# Reading the binding site of uS19

An arginine stands beside a glutamate on neighboring strands of the target, small ribosomal subunit protein uS19 from Macrococcus, offering a binder both charges close together. All structures and binding outcomes here are computed predictions, not measurements.

Target: MLEMPICATDMCIYQSPEVEGKTQIYSFCGEVRIIDERAEKLLDQTLIFFGSNIKTRRQSAKVLTRHMHHLPIIIEPSIEWMYYPIHQSKTHFQLFIQHQMIYHFEGKKDQTRIFFINNMELVVPQNINFIHKQHQKALLLADLQSKIIKRQLHLSNYR

Starting minibinder, 63 residues: MKFEYESRYSKDDGYAVFEFFAKDKKGKTYRRLYFGKPTEKEAEKELEKEKKEFLEYFKEVEK

The predicted pose of the binder on its target:
């Protein structure tokens, strides 16, 4: 029986560069789960429960935002459950974060410190402009998707 | 008070990965996941620097 490997309270998804096929999932409660699978596969398996897949979500994000690269992946738009990449190295090193779980960013030269709404911090060798750009793509996608849904809801309420 | 850490270096991708974990007396948890691009030799120095910085932060938060 398929189980949903990622839930809405998971903040950070890290696929290890040394051990291909293992992913660490950091939850809001402080729990860390290790699953013997690639991060993108886990996202795809979670999306099955929402009638979708990672390819379709990326295609939708590309169309809606007109961005081509490093696109955010919506899991369920009604609760703004989505992840965006802050590092992708083919199939070895993958790092995804959930925009709703982030409190603050701090930059220093070529590093960014990311503060989650719990007491977790993530430090990455990416400049803050890149991280802000990735975060803004996620916010844009959430906004555009929300407007589409609200429009259709509004139309359905008029007989 | 409980403090744990892990570190490793990925030669294939040129990344150092450090993880620091602490729990205060009230059971509140603190975690930092660090990714950096030092050389393998520099990684040992970077680990000690980041470990010290995390512990100093944790001690300040406990005050």

That arginine is the target's R113, and the glutamate is E121. The binder's strand 3 pairs with the target's backbone at N119, E121 and V123. Each mutant changes the template, meaning the best design so far.

## Strand 3 and the loops

Q: Suppose we can only afford mutants that improve binding. Does K11M with K28R qualify?

A: It doesn't; predicted binding goes down. Loop residue M11 now grazes target E18, while R28 on strand 3 gives up the lysine's faint contact with target N119. Binder R8 also loses its hydrogen bond to target Y14. These small shifts single out neither change.

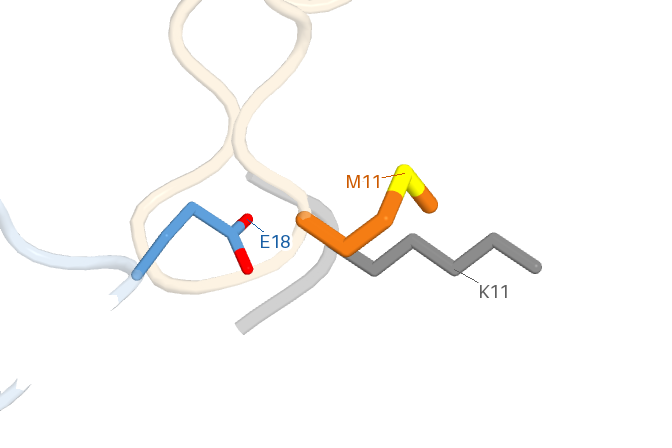
K11M near target E18, with the old side chain gray, the new one orange and target residues blue. The close-ups each come from a single predicted structure, whose polar contacts are dashed; only those that persist from model to model count as bonds in the text.

Q: Which should bind more strongly, the template or L33F with K37R?

A: The template is predicted to win by far. On strand 3, F33 meets target Y26, M120 and L122 as leucine did, and loop residue R37 still rests against target P125. The contacts don't explain the drop, though a rigid ring may fit poorly here.

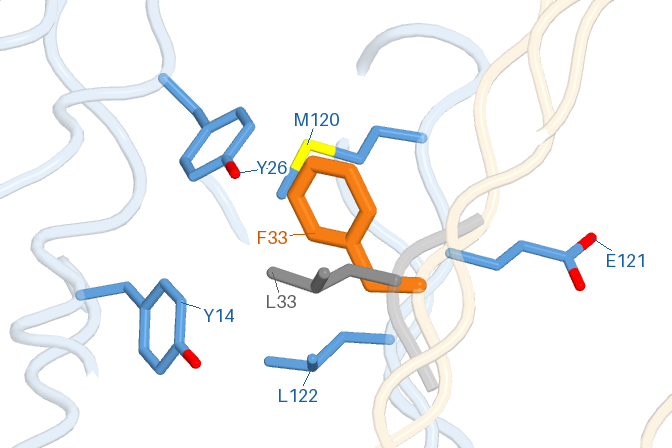
L33F among target Y14, Y26, M120 and L122.

Q: How would you describe the impact of T29H with F35D?

A: Negative, the predictions say. H29 trades a backbone hydrogen bond with target N119 for bonds to the target backbone at C29 and G30. Farther along strand 3, D35 hydrogen-bonds to target Y14 and H92 but loses phenylalanine's contacts with L95, L122 and V124. Putting a charge in this greasy patch may cost more than the new bonds repay.

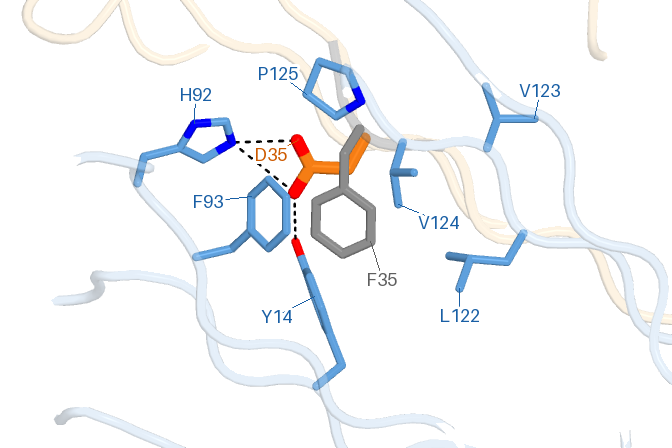
F35D with target Y14, H92, F93 and L122.

Q: Is R32Y with G36R predicted to strengthen or weaken binding?

A: To weaken it greatly, leaving no reliable model of the complex. On strand 3, R32 had a salt bridge with target E121, which tyrosine cannot make, and G36 brushed target P125. Lost charge and added bulk are both plausible causes.

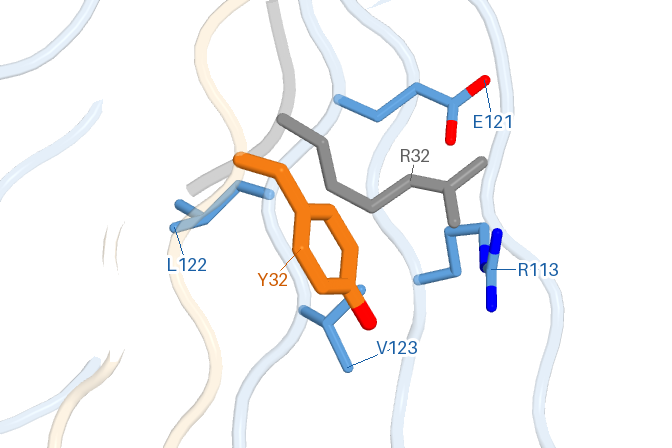
R32Y, laid onto the template's pose, beside target R113, E121 and V123.

## The binder's sheet and helix

Q: True or false: D13Y with E50D binds about as well as the template?

A: False; it is predicted to bind far worse. In the loop, Y13 presses against target P17 and H92, which aspartate only skimmed. On the helix, D50 stays marginally in touch with target R113. Binder R8 and E19 lose their hydrogen bonds to target Y14 and Y26, so the ring may gain its contacts by displacing others.

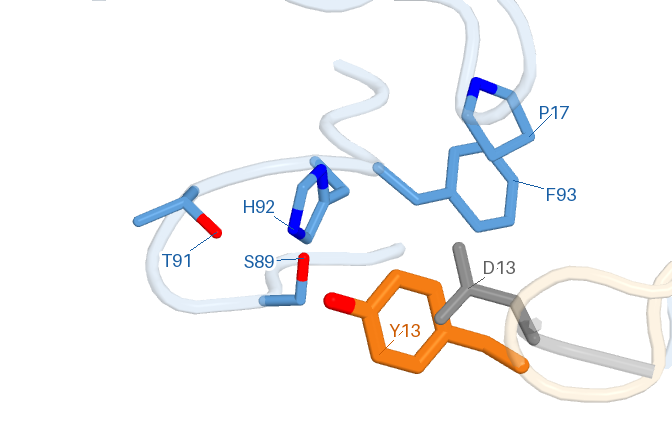
D13Y near target P17, S89 and H92.

Q: Tighter or looser after L33D with E46I?

A: Much looser in the prediction, with no dependable placement. Helix residue E46 had no lasting target contact, whereas L33 nestled against target Y26, M120 and L122. A carboxylate in that hydrophobic spot is the likelier problem.

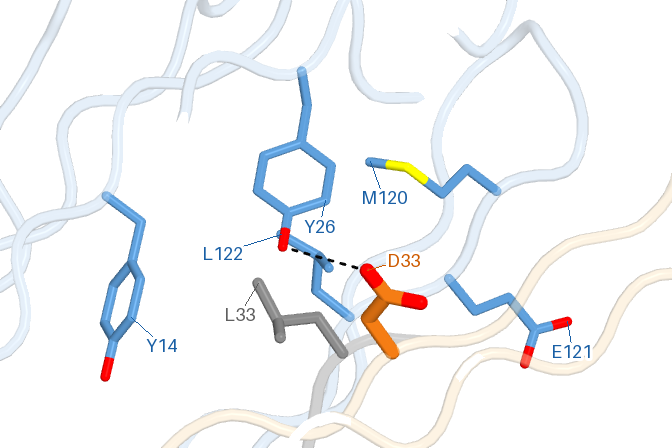
L33D among target Y26, M120 and L122.

Q: Does R8K with Y34N earn a place in a budget reserved for improvements?

A: No; predicted binding falls sharply. On strand 1, K8 loses the hydrogen bond to target Y14 and merely brushes E18 and Q24. On strand 3, N34 still lies against target V123 but loses tyrosine's bond to Q111. Both shorter side chains may lack the necessary reach.

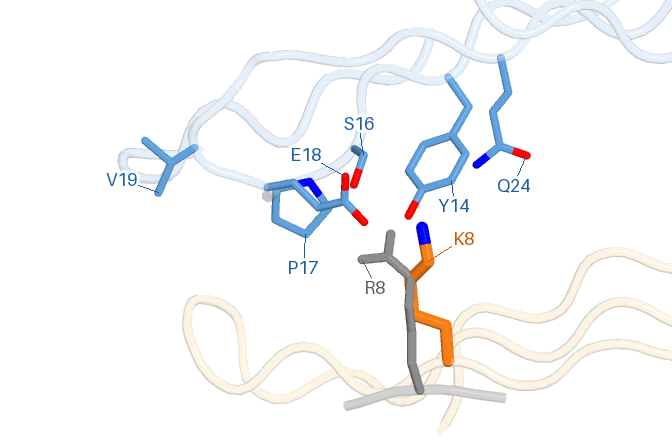
R8K near target Y14, E18 and Q24.

Q: Rank R32K with L33A against the template: which is stronger?

A: The template, by a wide computed margin. K32 remains against target E121 but loses the salt bridge and the contact with V123. A33 keeps the backbone hydrogen bonds, yet no longer reaches target Y26, M120 or L122. Strand pairing seems insufficient without a side chain to fill that space.

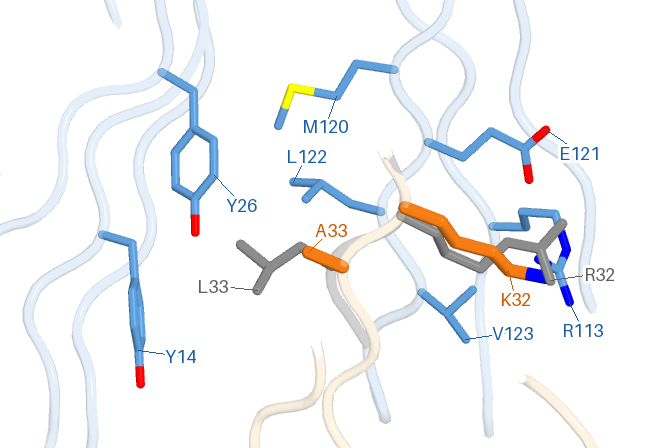
L33A and R32K with target Y26, R113, M120, E121 and L122.

Q: What is the impact of R8Y with R31V?

A: Strongly negative, most likely, on the predictions. Y8 leans on target E18 instead of bonding to Y14. On strand 3, V31 keeps target Y26 and M120 but loses V32 and the hydrogen bonds to the G30 and N119 backbone. Arginine's long stem and polar tip probably both serve here.

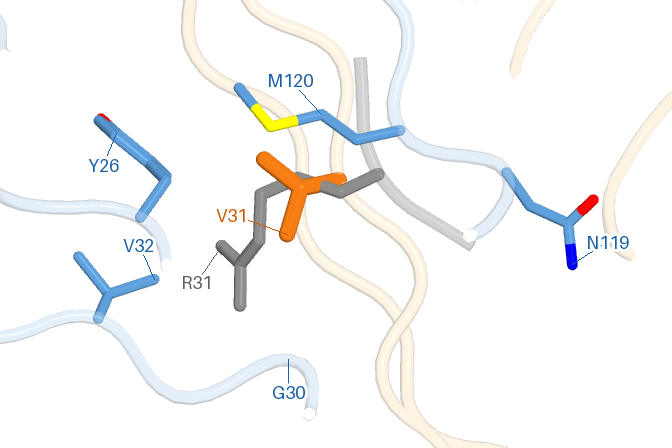
V31 replacing arginine (R31V) near target Y26, G30, V32 and N119.

Q: Should S10G with V17H strengthen or weaken binding?

A: It is predicted to weaken it. On strand 1, G10 keeps its backbone bond to target E18 but loses serine's other hydrogen bond and close contact. On strand 2, H17 meets target Y14 more fully than valine did, apparently without compensating.

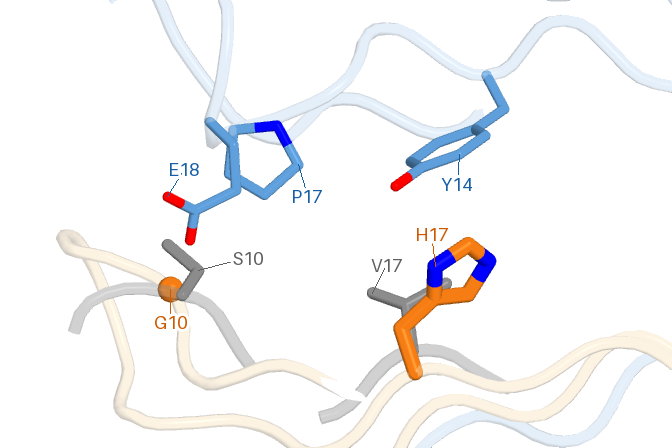
S10G and V17H beside target Y14, P17 and E18.

## The ends of strand 3

Q: Claim: T29I with F35V binds about as well as the template. True or false?

A: False; it is predicted to bind better, and it becomes the template. I29 exchanges the backbone bond to target N119 for contact with G30. V35 keeps target Y14 and F93 and adds P125, while releasing L95, L122 and V124. Binder L33 now reaches target Y14, binder E19 switches its hydrogen bond from target Y26 to Q24, and binder R8 loses its bond to Y14.

Both new residues are hydrophobic and branch near the backbone, which suits a strand. Valine may let the sheet settle differently without aspartate's charge penalty, but neither change is tested alone.

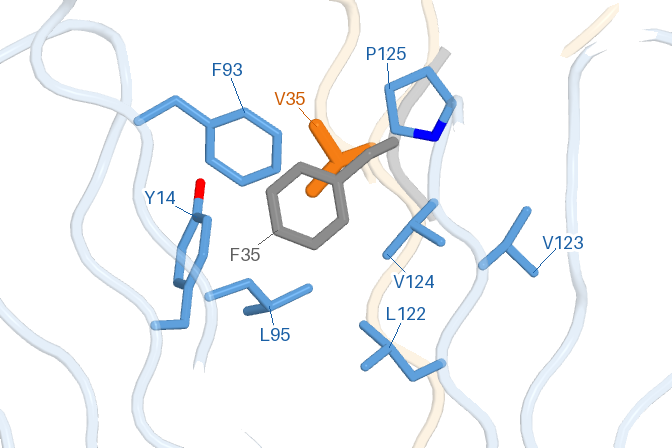
F35V with target Y14, F93, L122 and P125.

Q: Does G36M with Y57D make binding tighter or looser?

A: Far looser, by prediction, and the complex cannot be modelled with confidence. G36 sat just within reach of target P125, where bulk may be unwelcome. Y57 had no persistent target contact, but aspartate could destabilize the binder's helix.

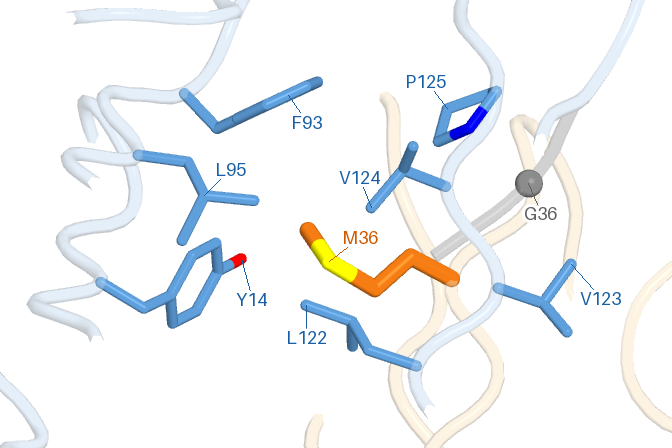
G36M near target V123, V124 and P125.

## The charged patch and its surroundings

Q: Still paying only for improvements, do we buy D13T with R32K?

A: We do; predicted binding goes up, and both changes enter the template. T13 still grazes target P17 but no longer E18, perhaps easing repulsion between acids. K32 keeps arginine's salt bridge to target E121 and its proximity to R113. Binder K49 and E50 actually approach like charges, so the contacts offer no clear explanation. Lysine is evidently tolerated here, which casts more suspicion on L33A in the earlier pair.

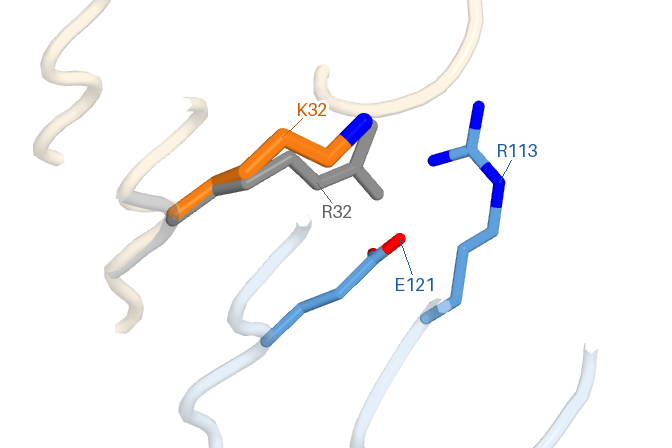
R32K beside target R113 and E121.

Q: Which ranks higher, the template or G36M with E50S?

A: The template is predicted to bind more strongly. M36 only skims target Q111 and V123. S50 escapes the repulsion from target E121 but forfeits the salt bridge to R113, and a new hydrogen bond from binder Y34 to R113 does not rescue the mutant. Either change could be responsible.

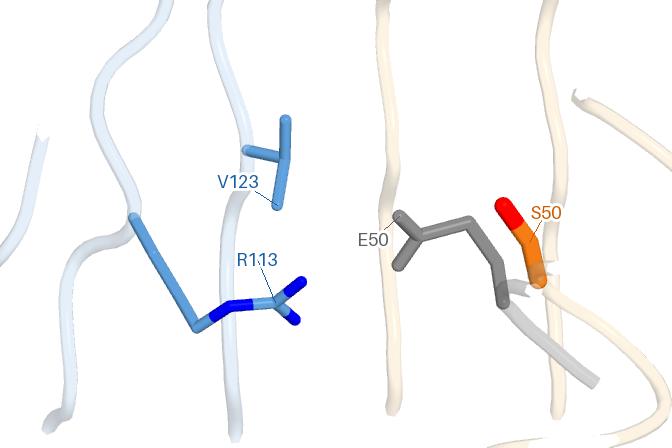
E50S near target R113 and V123.

Q: What effect would you expect from G14Q with L47F?

A: A negligible one, the computation suggests, so the template stays. Neither position, on strand 2 or the helix, holds a target contact before or after.

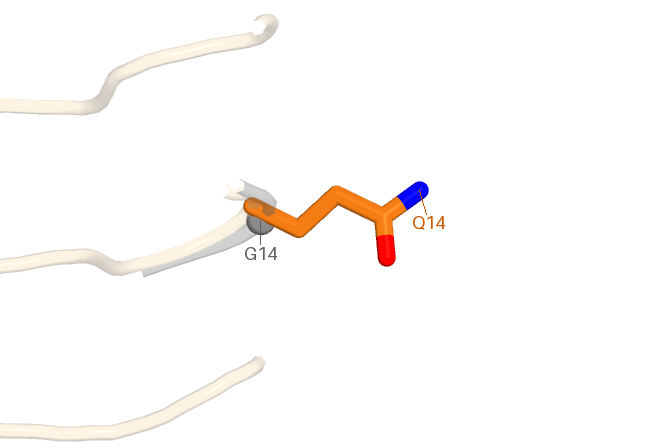
G14Q, with no target residue close enough to draw.

Q: Does R31Y with E46L strengthen or weaken predicted binding?

A: It weakens it. Y31 preserves the strand pairing and the contacts with target Y26 and V32, while L46 loses a slight touch on target Q111. Like valine, tyrosine lacks arginine's hydrogen bond to the target's G30 backbone, which suggests that bond matters.

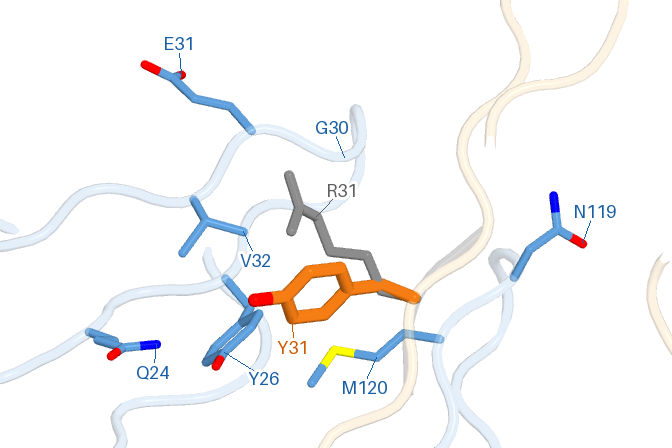
R31Y with target Y26, G30 and V32.

Q: True or false: Y30S with L33E matches the template?

A: False; predicted binding is far worse, with no trustworthy binding position. Binder Y30 lay against target N119, and L33 against target Y14, Y26 and L122. As with aspartate, an acid at 33 probably conflicts with those surroundings, though losing the tyrosine may contribute.

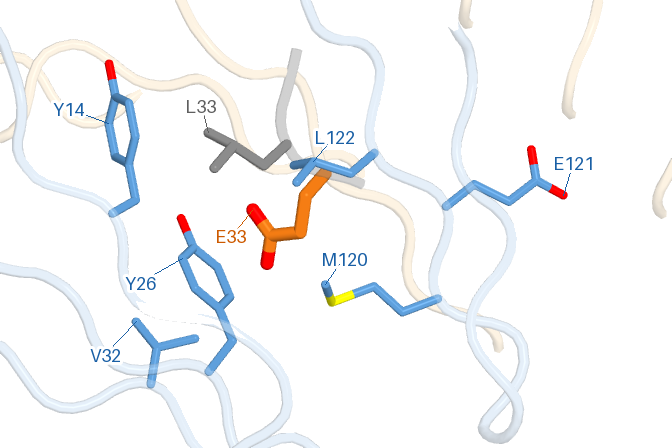
L33E among target Y14, Y26 and L122.

Q: After S10D with G36M, is the grip tighter or looser?

A: Much looser, as modelled. Where serine brushed target E18, D10 presses a like charge against it. M36 again only grazes target Q111 and V123, and binder K32 loses its salt bridge to E121. Repulsion is a plausible cause, but every mutant replacing G36 also fares worse.

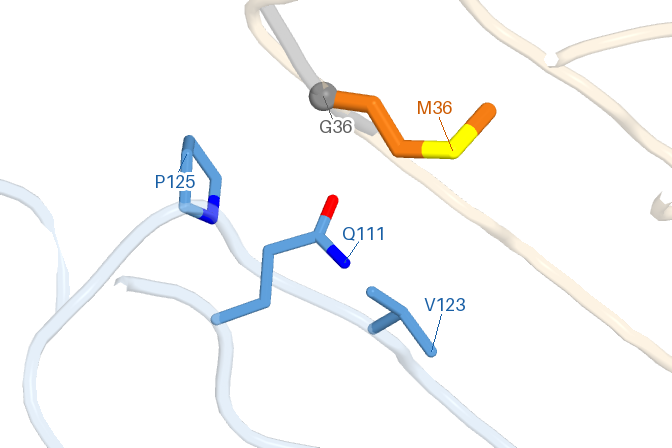
G36M near target Q111, V123 and P125.

## The whole interface

The best design carries D13T, T29I, R32K and F35V. It is predicted to bind better than the start, with a confidently modelled interface.

Final sequence: MKFEYESRYSKDTGYAVFEFFAKDKKGKIYRKLYVGKPTEKEAEKELEKEKKEFLEYFKEVEK

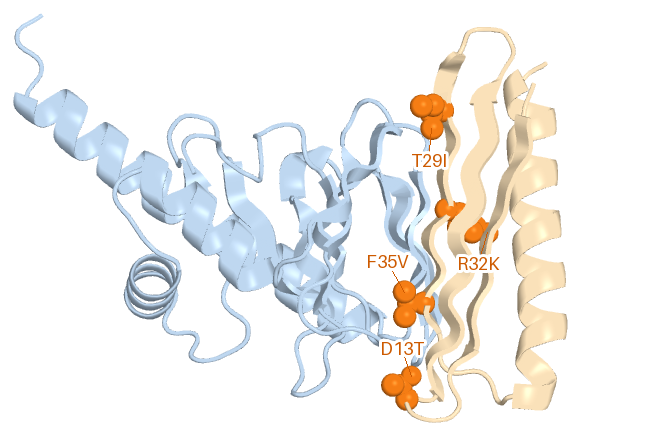
The final complex, target pale blue and binder pale orange, with side chains that differ from the start as orange spheres.

The predictions favor a binder whose strand 3 pairs with the target at N119, E121 and V123. Since changes come in pairs, individual preferences remain inferences. Leucine at 33 suits target Y14, Y26 and L122, while valine at 35 suits Y14, F93 and P125. Isoleucine fits at 29, and arginine at 31 spans target Y26 and V32 to reach the G30 backbone. Tyrosines at 30 and 34 cover target N119 and V123. A positive residue at 32 answers target E121, and glutamates at 50 and 53 answer R113.

The predictions disfavor acids at 33 or 35, a smaller or aromatic residue at 33, bulk in place of G36, and added negative charge beside target E18.